# Design review: a nanobody against UPF0342 protein ABC1519

The target is UPF0342 protein ABC1519 from Shouchella clausii.

Target sequence: MSNAYDKAHELKEALAETQEFKSLYDLHRQIDADDIAKKMLENFRKLQLDLQQKQMQGVQISEEEAQQAQQQFELVSQHELISKLMDAEQRLSVIITDLNKIITEPLERIYGEPPQEQ

Starting nanobody, numbered sequentially along the chain: EVQLVESGGGLVQPGGSLRLSCAASGFTIRNDIMSWVRQAPGKGLEWIGRIDLLGTTSYNPSLKSLVTISRDNSKNTLYLQMNSLRAEDTATYYCAKDPFFLSGGGIVSGIFGYWGQGTTVTVSS

This is the structural model for those sequences.
Amino acid sequence: MSNAYDKAHELKEALAETQEFKSLYDLHRQIDADDIAKKMLENFRKLQLDLQQKQMQGVQISEEEAQQAQQQFELVSQHELISKLMDAEQRLSVIITDLNKIITEPLERIYGEPPQEQ
Amino acid sequence: EVQLVESGGGLVQPGGSLRLSCAASGFTIRNDIMSWVRQAPGKGLEWIGRIDLLGTTSYNPSLKSLVTISRDNSKNTLYLQMNSLRAEDTATYYCAKDPFFLSGGGIVSGIFGYWGQGTTVTVSS
Repeated sequence: MSNAYDKAHELKEALAETQEFKSLYDLHRQIDADDIAKKMLENFRKLQLDLQQKQMQGVQISEEEAQQAQQQFELVSQHELISKLMDAEQRLSVIITDLNKIITEPLERIYGEPPQEQ
Repeated sequence: EVQLVESGGGLVQPGGSLRLSCAASGFTIRNDIMSWVRQAPGKGLEWIGRIDLLGTTSYNPSLKSLVTISRDNSKNTLYLQMNSLRAEDTATYYCAKDPFFLSGGGIVSGIFGYWGQGTTVTVSS
């Protein structure tokens, strides 16, 4: 008899075999080995976290901060490895979201389905 | 290719309500973190809130009681419902498709990525 945790471990193994997961893993290895790409990504993530903290606190972001942040985003998004990483993260996040929806589907029978999703 | 078009702005009296729309094309809004931001004349950008891939919303604490973000995935459209509007809510309102990083997770401001040209709300008698 299988329980939900045994099936979850099988799902974990299946997820690790997806092209989406393998691509993300490989891109992280490539970025970690590229000092320029690694620093660019670290700097962008720090900026992202700083702005996220301001948003959580309700603090306005000045036009100068916004322009600087947009310039940094444009810079990192033009980098070949980082743009591929962003795309890979997006693809994997869709899979994770879809799996979560499958796992929670029985709860919709109890609480009802949210309005129209297609 | 990615486009976001805000609509629904206009003149509204204090105490009124308004629902803004953001029609998206070139991507599927269900697959992204979507945000609303606003900018009052002569002020900085003020983050209003976001909706994530699971449909979970988060809001600017100062605006939480006045706004509701929702989406209609079948129409690929994001909404911002605003109630009890005041003169200080006069602003240009933008929707944004935020970049998503699993390792960075959480709220991303509407500054990054793609955003629309905005729709103007004027709250005046």

All structures and binding outcomes here are computed predictions, not measurements.

## 1. Ser103 to Tyr and Val108 to Tyr

Carrying Ser103 to Tyr and Val108 to Tyr in CDR3, the modelled complex appears about as stable as with the starting design, which remains the running best. Binder Tyr108 packs against target Gln48 and makes a backbone hydrogen bond to Gln55, both of which valine only grazes. Binder Tyr103 finds no steady partner, giving up serine's faint contact with target Arg45 and Glu89.

Other contacts disappear, including the salt bridge from binder Arg30 to target Asp98, so gains and losses may cancel.

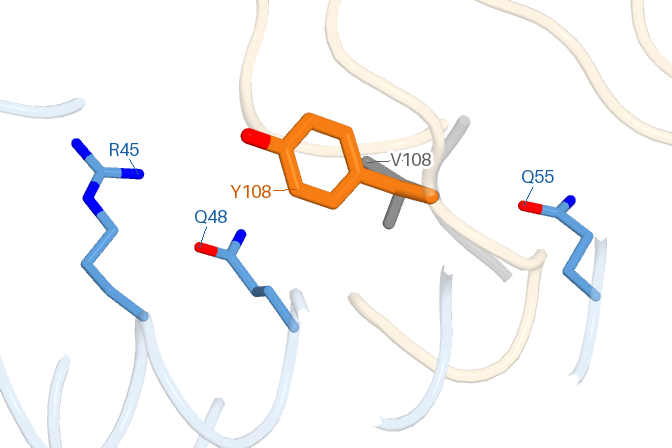
Binder Val108 to Tyr, with the old side chain gray, the new one orange, and target Arg45, Gln48 and Gln55 blue. Only one of the repeated predictions is pictured each time, with dashes for its possible hydrogen bonds; the text goes by what most predictions agree on, which may be fewer bonds.

## 2. Arg30 to Ser

With Arg30 to Ser in CDR1, the binder is predicted to grip the target slightly worse than the running best. Arginine lies against target Thr97 and pairs with the negative charge of Asp98, while serine's placement is uncertain. Losing both reach and charge plausibly explains the small cost, and arginine stays.

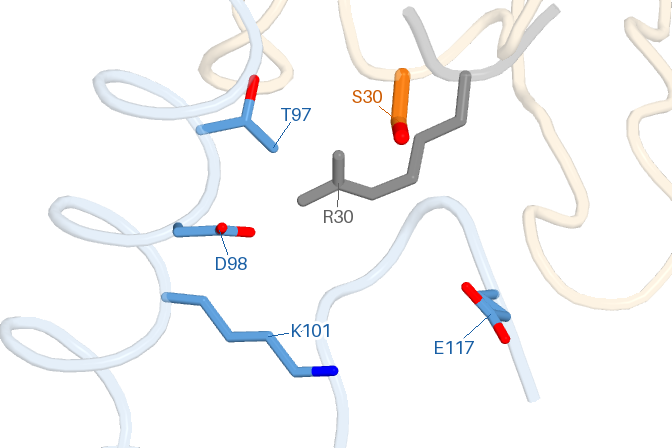
Binder Arg30 to Ser beside target Thr97, Asp98 and Lys101.

## 3. Leu53 to Tyr

In the binder's CDR2, Leu53 to Tyr leaves predicted binding about as it is and is not kept. Leucine rests on target Ser93 and Thr97, whereas tyrosine meets Ile96 on the same helix. Binder Arg71 gains a salt bridge to target Glu117, but binder Ile111 leaves target Ile61, suggesting a roughly even exchange.

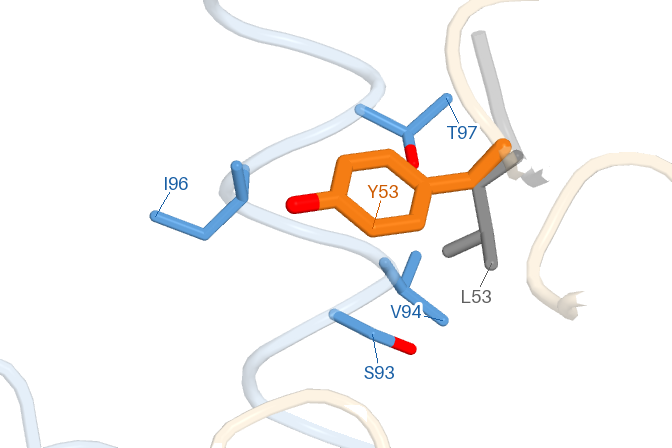
Binder Leu53 to Tyr beside target Ser93, Val94, Ile96 and Thr97.

## 4. Phe112 to Ala

Carrying Phe112 to Ala in CDR3, the complex is predicted to be about as stable as the running best. Phenylalanine covers a largely hydrophobic patch of target Phe44, Leu47, Gln48, Leu51, Ala69 and Phe73, of which alanine reaches only Phe44.

That loss might be expected to hurt. New contacts, such as binder Trp47 against target Met56, may compensate, but they do not clearly explain the result. Phenylalanine stays.

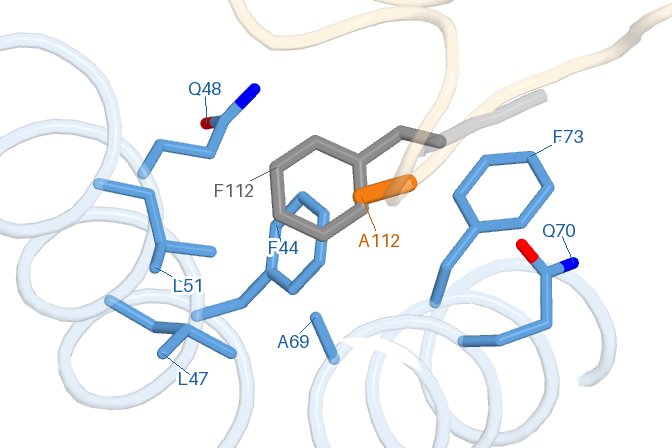
Binder Phe112 to Ala among target residues including Phe44, Leu51 and Phe73.

## 5. Phe100 to Ser

With Phe100 to Ser in CDR3, the binder's predicted grip is worse than that of the running best, so the change is dropped. Phenylalanine only brushes target Met86 and Glu89, and serine cannot be placed reliably. Such light contacts do not account for the loss, though the ring may help shape the loop or shield nonpolar surface.

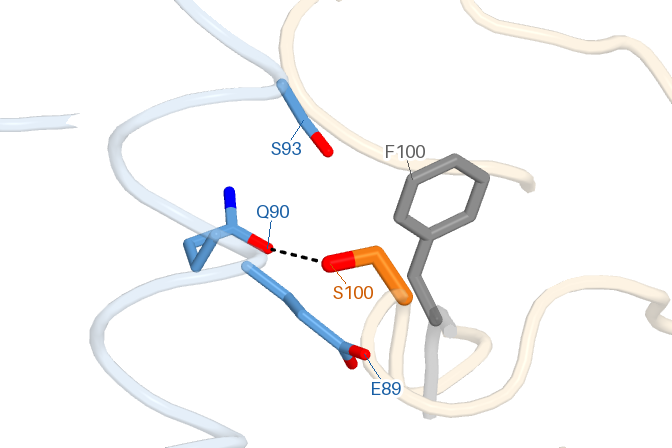
Binder Phe100 to Ser near target Glu89, Gln90 and Ser93.

## 6. Ser109 to Thr

Within CDR3, Ser109 to Thr leaves computed binding essentially unchanged and is not carried forward. Threonine keeps the backbone hydrogen bond to target Gln55 and, with its extra methyl group, adds packing against Gln48, Leu51 and Gln52. However, binder Asp72 approaches the like-charged target Glu117, and binder Ile111 loses target Ile61, which may offset the gain.

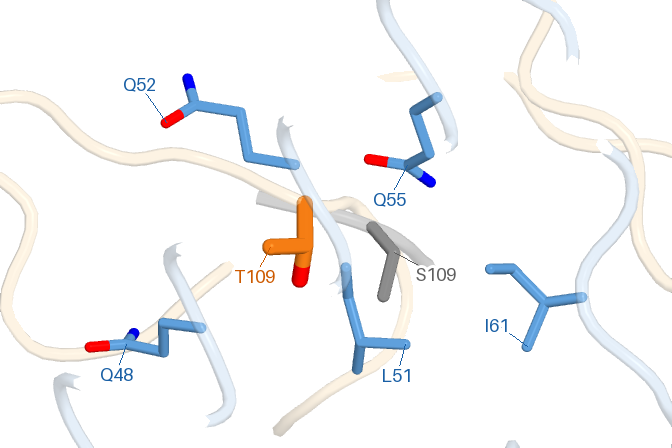
Binder Ser109 to Thr beside target Gln48, Leu51, Gln52 and Gln55.

## 7. Leu53 to Tyr and Gly105 to Glu

Carrying Leu53 to Tyr in CDR2 and Gly105 to Glu in CDR3, the modelled complex appears about as stable as the running best. Binder Tyr53 trades leucine's contacts with target Ser93 and Thr97 for packing and a hydrogen bond with Asn100. Binder Glu105 merely skims target Gln52, where glycine makes a backbone hydrogen bond.

The binder also shifts, and its Arg30 leaves target Asp98 for Glu108 and Glu113. This looks like an alternative fit of similar quality, and neither change is kept.

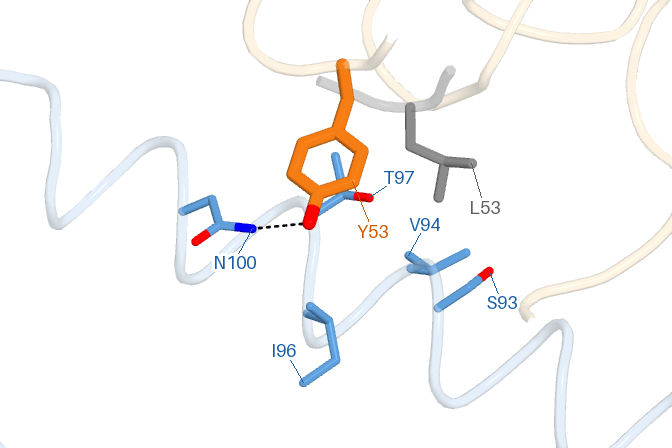
Binder Leu53 to Tyr with target Ser93, Thr97 and Asn100.

## 8. Ser103 to Arg

With Ser103 to Arg in CDR3, the binder is expected to hold the target less well than the running best. Serine sits loosely by target Arg45 and Glu89, and arginine has no dependable modelled position. Since tyrosine is tolerated here in variant 1, albeit alongside another change, repulsion from target Arg45 seems a likelier cause than size alone. Serine stays.

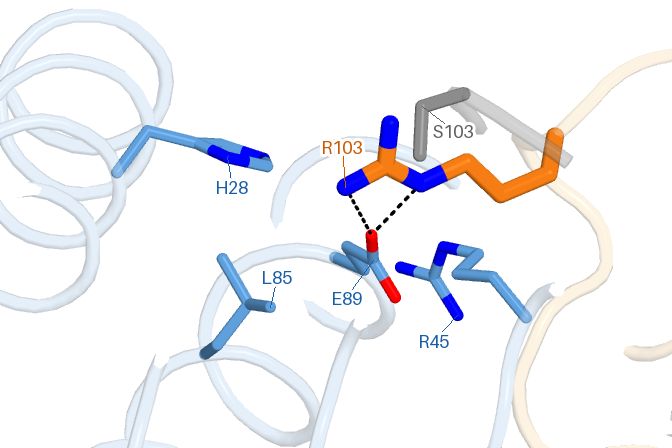
Binder Ser103 to Arg near target His28, Arg45, Leu85 and Glu89.

## 9. Ile111 to Gln

Late in CDR3, Ile111 to Gln weakens predicted binding and is discarded. Isoleucine nestles against target Ile61 and Ala66, while glutamine's position is unresolved. These nonpolar side chains offer an amide no hydrogen bonds to replace those it makes with water, so the site probably prefers a more hydrophobic residue.

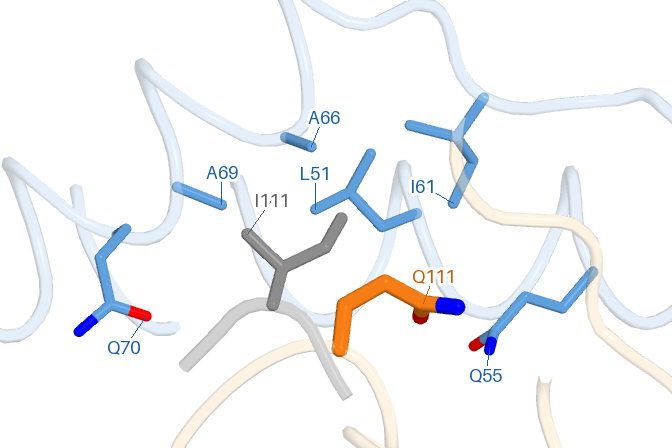
Binder Ile111 to Gln among target Leu51, Ile61, Ala66 and Ala69.

## 10. Gly106 to Ser and Ile107 to Tyr

Carrying Gly106 to Ser and Ile107 to Tyr in CDR3, the complex roughly matches the running best in computed stability. Binder Gly106 lightly touches target Gln52, and binder Ile107 leans on target Gln55 and Met56. Neither replacement is placed with confidence, so contacts cannot explain the tie. The running best is unchanged.

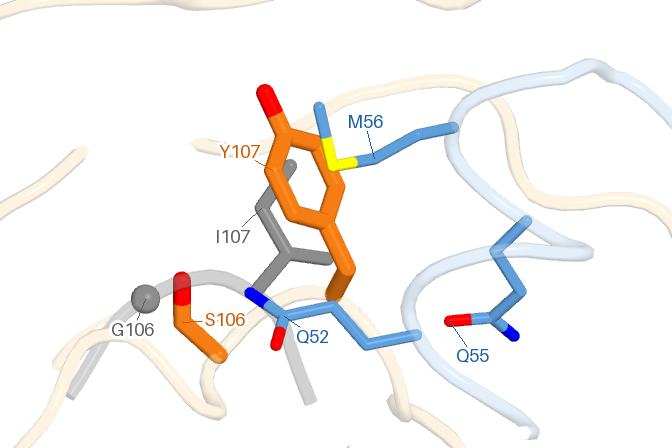
Binder Gly106 to Ser and Ile107 to Tyr beside target Gln52, Gln55 and Met56.

## 11. Asp32 to Asn

In CDR1, Asp32 to Asn strengthens predicted binding, and this variant becomes the running best. Both residues make only glancing contact with target Gln90, so no new interaction explains the gain. Removing a negative charge while keeping the shape may suit a target helix that bears Glu89 and Asp98.

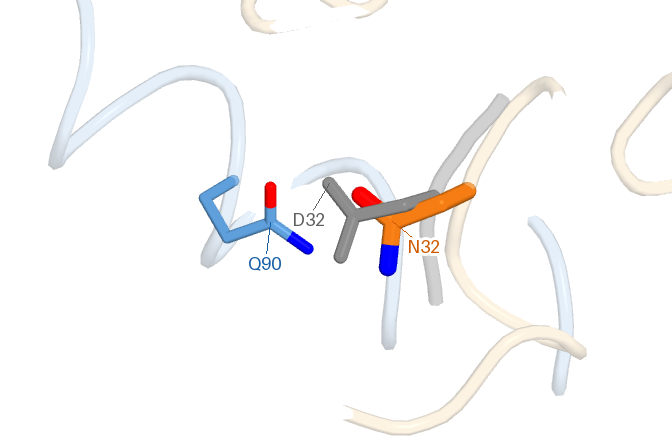
Binder Asp32 to Asn beside target Gln90.

## 12. Phe101 to Leu and Ile111 to Tyr

With Phe101 to Leu and Ile111 to Tyr in CDR3, the binder is predicted to grip the target far better, and both changes join Asn32 in the running best. Binder Phe101 rests on target Ser93, whereas leucine packs against target Glu89 and makes a backbone hydrogen bond to it.

In the preceding running best, binder Ile111 touches target Leu51, Ile61, Ala66 and Ala69. Tyrosine keeps Leu51 and Ile61 and exchanges the alanines for Gln55. Its ring may supply the nonpolar surface that glutamine lacks in variant 9.

Elsewhere, binder Arg30 gains a hydrogen bond to the backbone of target Thr97, and binder Arg50 gains one to target Gln55. Binder Ile107 releases target Gln55 and Met56. Neither change is tested alone, so the credit belongs to the pair.

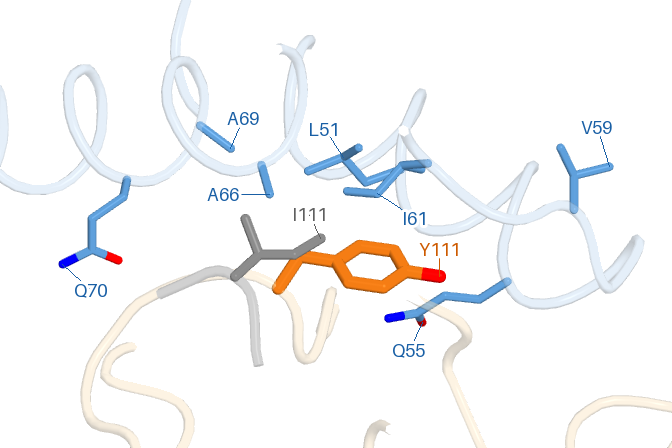
Binder Ile111 to Tyr among target residues including Leu51, Gln55 and Ile61.

## 13. Leu54 to Ala

In CDR2, Leu54 to Ala slightly weakens computed binding relative to the running best and is dropped. Leucine packs against target Asn100, while the shorter alanine only grazes Thr97, Gln116 and Glu117. Binder Arg30 also loses its hold on target Thr97. New contacts, including binder Leu53 with target Val94, apparently fall short of compensating.

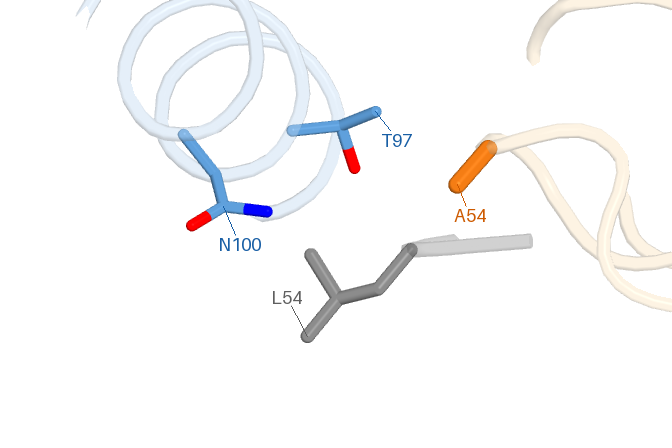
Binder Leu54 to Ala beside target Thr97 and Asn100.

## 14. Val108 to Gly

Carrying Val108 to Gly in CDR3, the modelled complex appears more stable than the running best, and the change is kept. Valine has only marginal contact with target Gln52 and Gln55, and glycine is similarly light on those and on Gln48 and Leu51. Binder Gly104 gains a backbone hydrogen bond to target Gln48, while binder Leu53 loses target Thr97.

Glycine's backbone freedom may let the loop settle against the helix, something neither valine nor the tyrosine of variant 1 would offer.

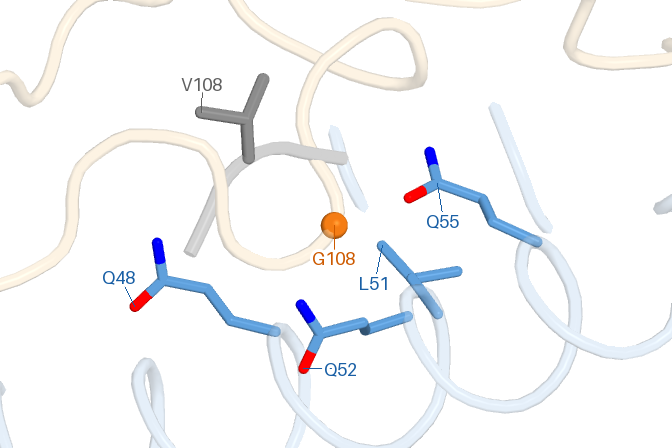
Binder Val108 to Gly beside target Gln48, Leu51, Gln52 and Gln55.

## The overall best design

Variant 14 is the overall best and is predicted to bind far better than the start, with a confidently modelled interface. It combines Asp32 to Asn, Phe101 to Leu, Val108 to Gly and Ile111 to Tyr.

Final sequence: EVQLVESGGGLVQPGGSLRLSCAASGFTIRNNIMSWVRQAPGKGLEWIGRIDLLGTTSYNPSLKSLVTISRDNSKNTLYLQMNSLRAEDTATYYCAKDPFLLSGGGIGSGYFGYWGQGTTVTVSS

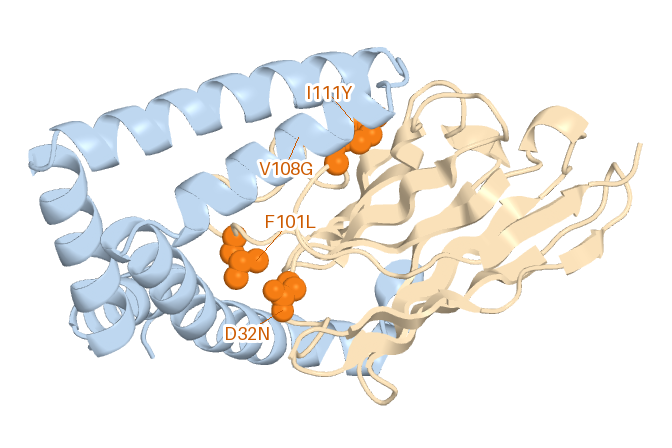
The final complex, with the target pale blue, the binder pale orange and side chains that differ from the start as orange spheres.

## What this target wants from a binder

The predictions favor a CDR3 that lays hydrophobic side chains against the target's helices. In the final model, binder Phe100 meets target Phe44, Phe73, Ile82 and Met86. Binder Phe112 shares part of that surface, although alanine is tolerated there in the starting design. Binder Leu101 and Tyr111 are favored as a pair, along with a flexible glycine at 108 and a neutral asparagine at 32.

Smaller preferences are for binder Arg30, long and positive opposite target Asp98, and binder Leu54 against target Asn100. The framework also takes part, with binder Gln39, Leu45 and Trp47 meeting target Glu63, Ile61 and Gln55 respectively, but no variant tests these positions.

In the binder, the predictions argue against serine at 100, arginine at 103, glutamine at 111 and, more mildly, short side chains at 30 and 54. Added bulk at 53 or 109 changes the contacts without improving predicted binding.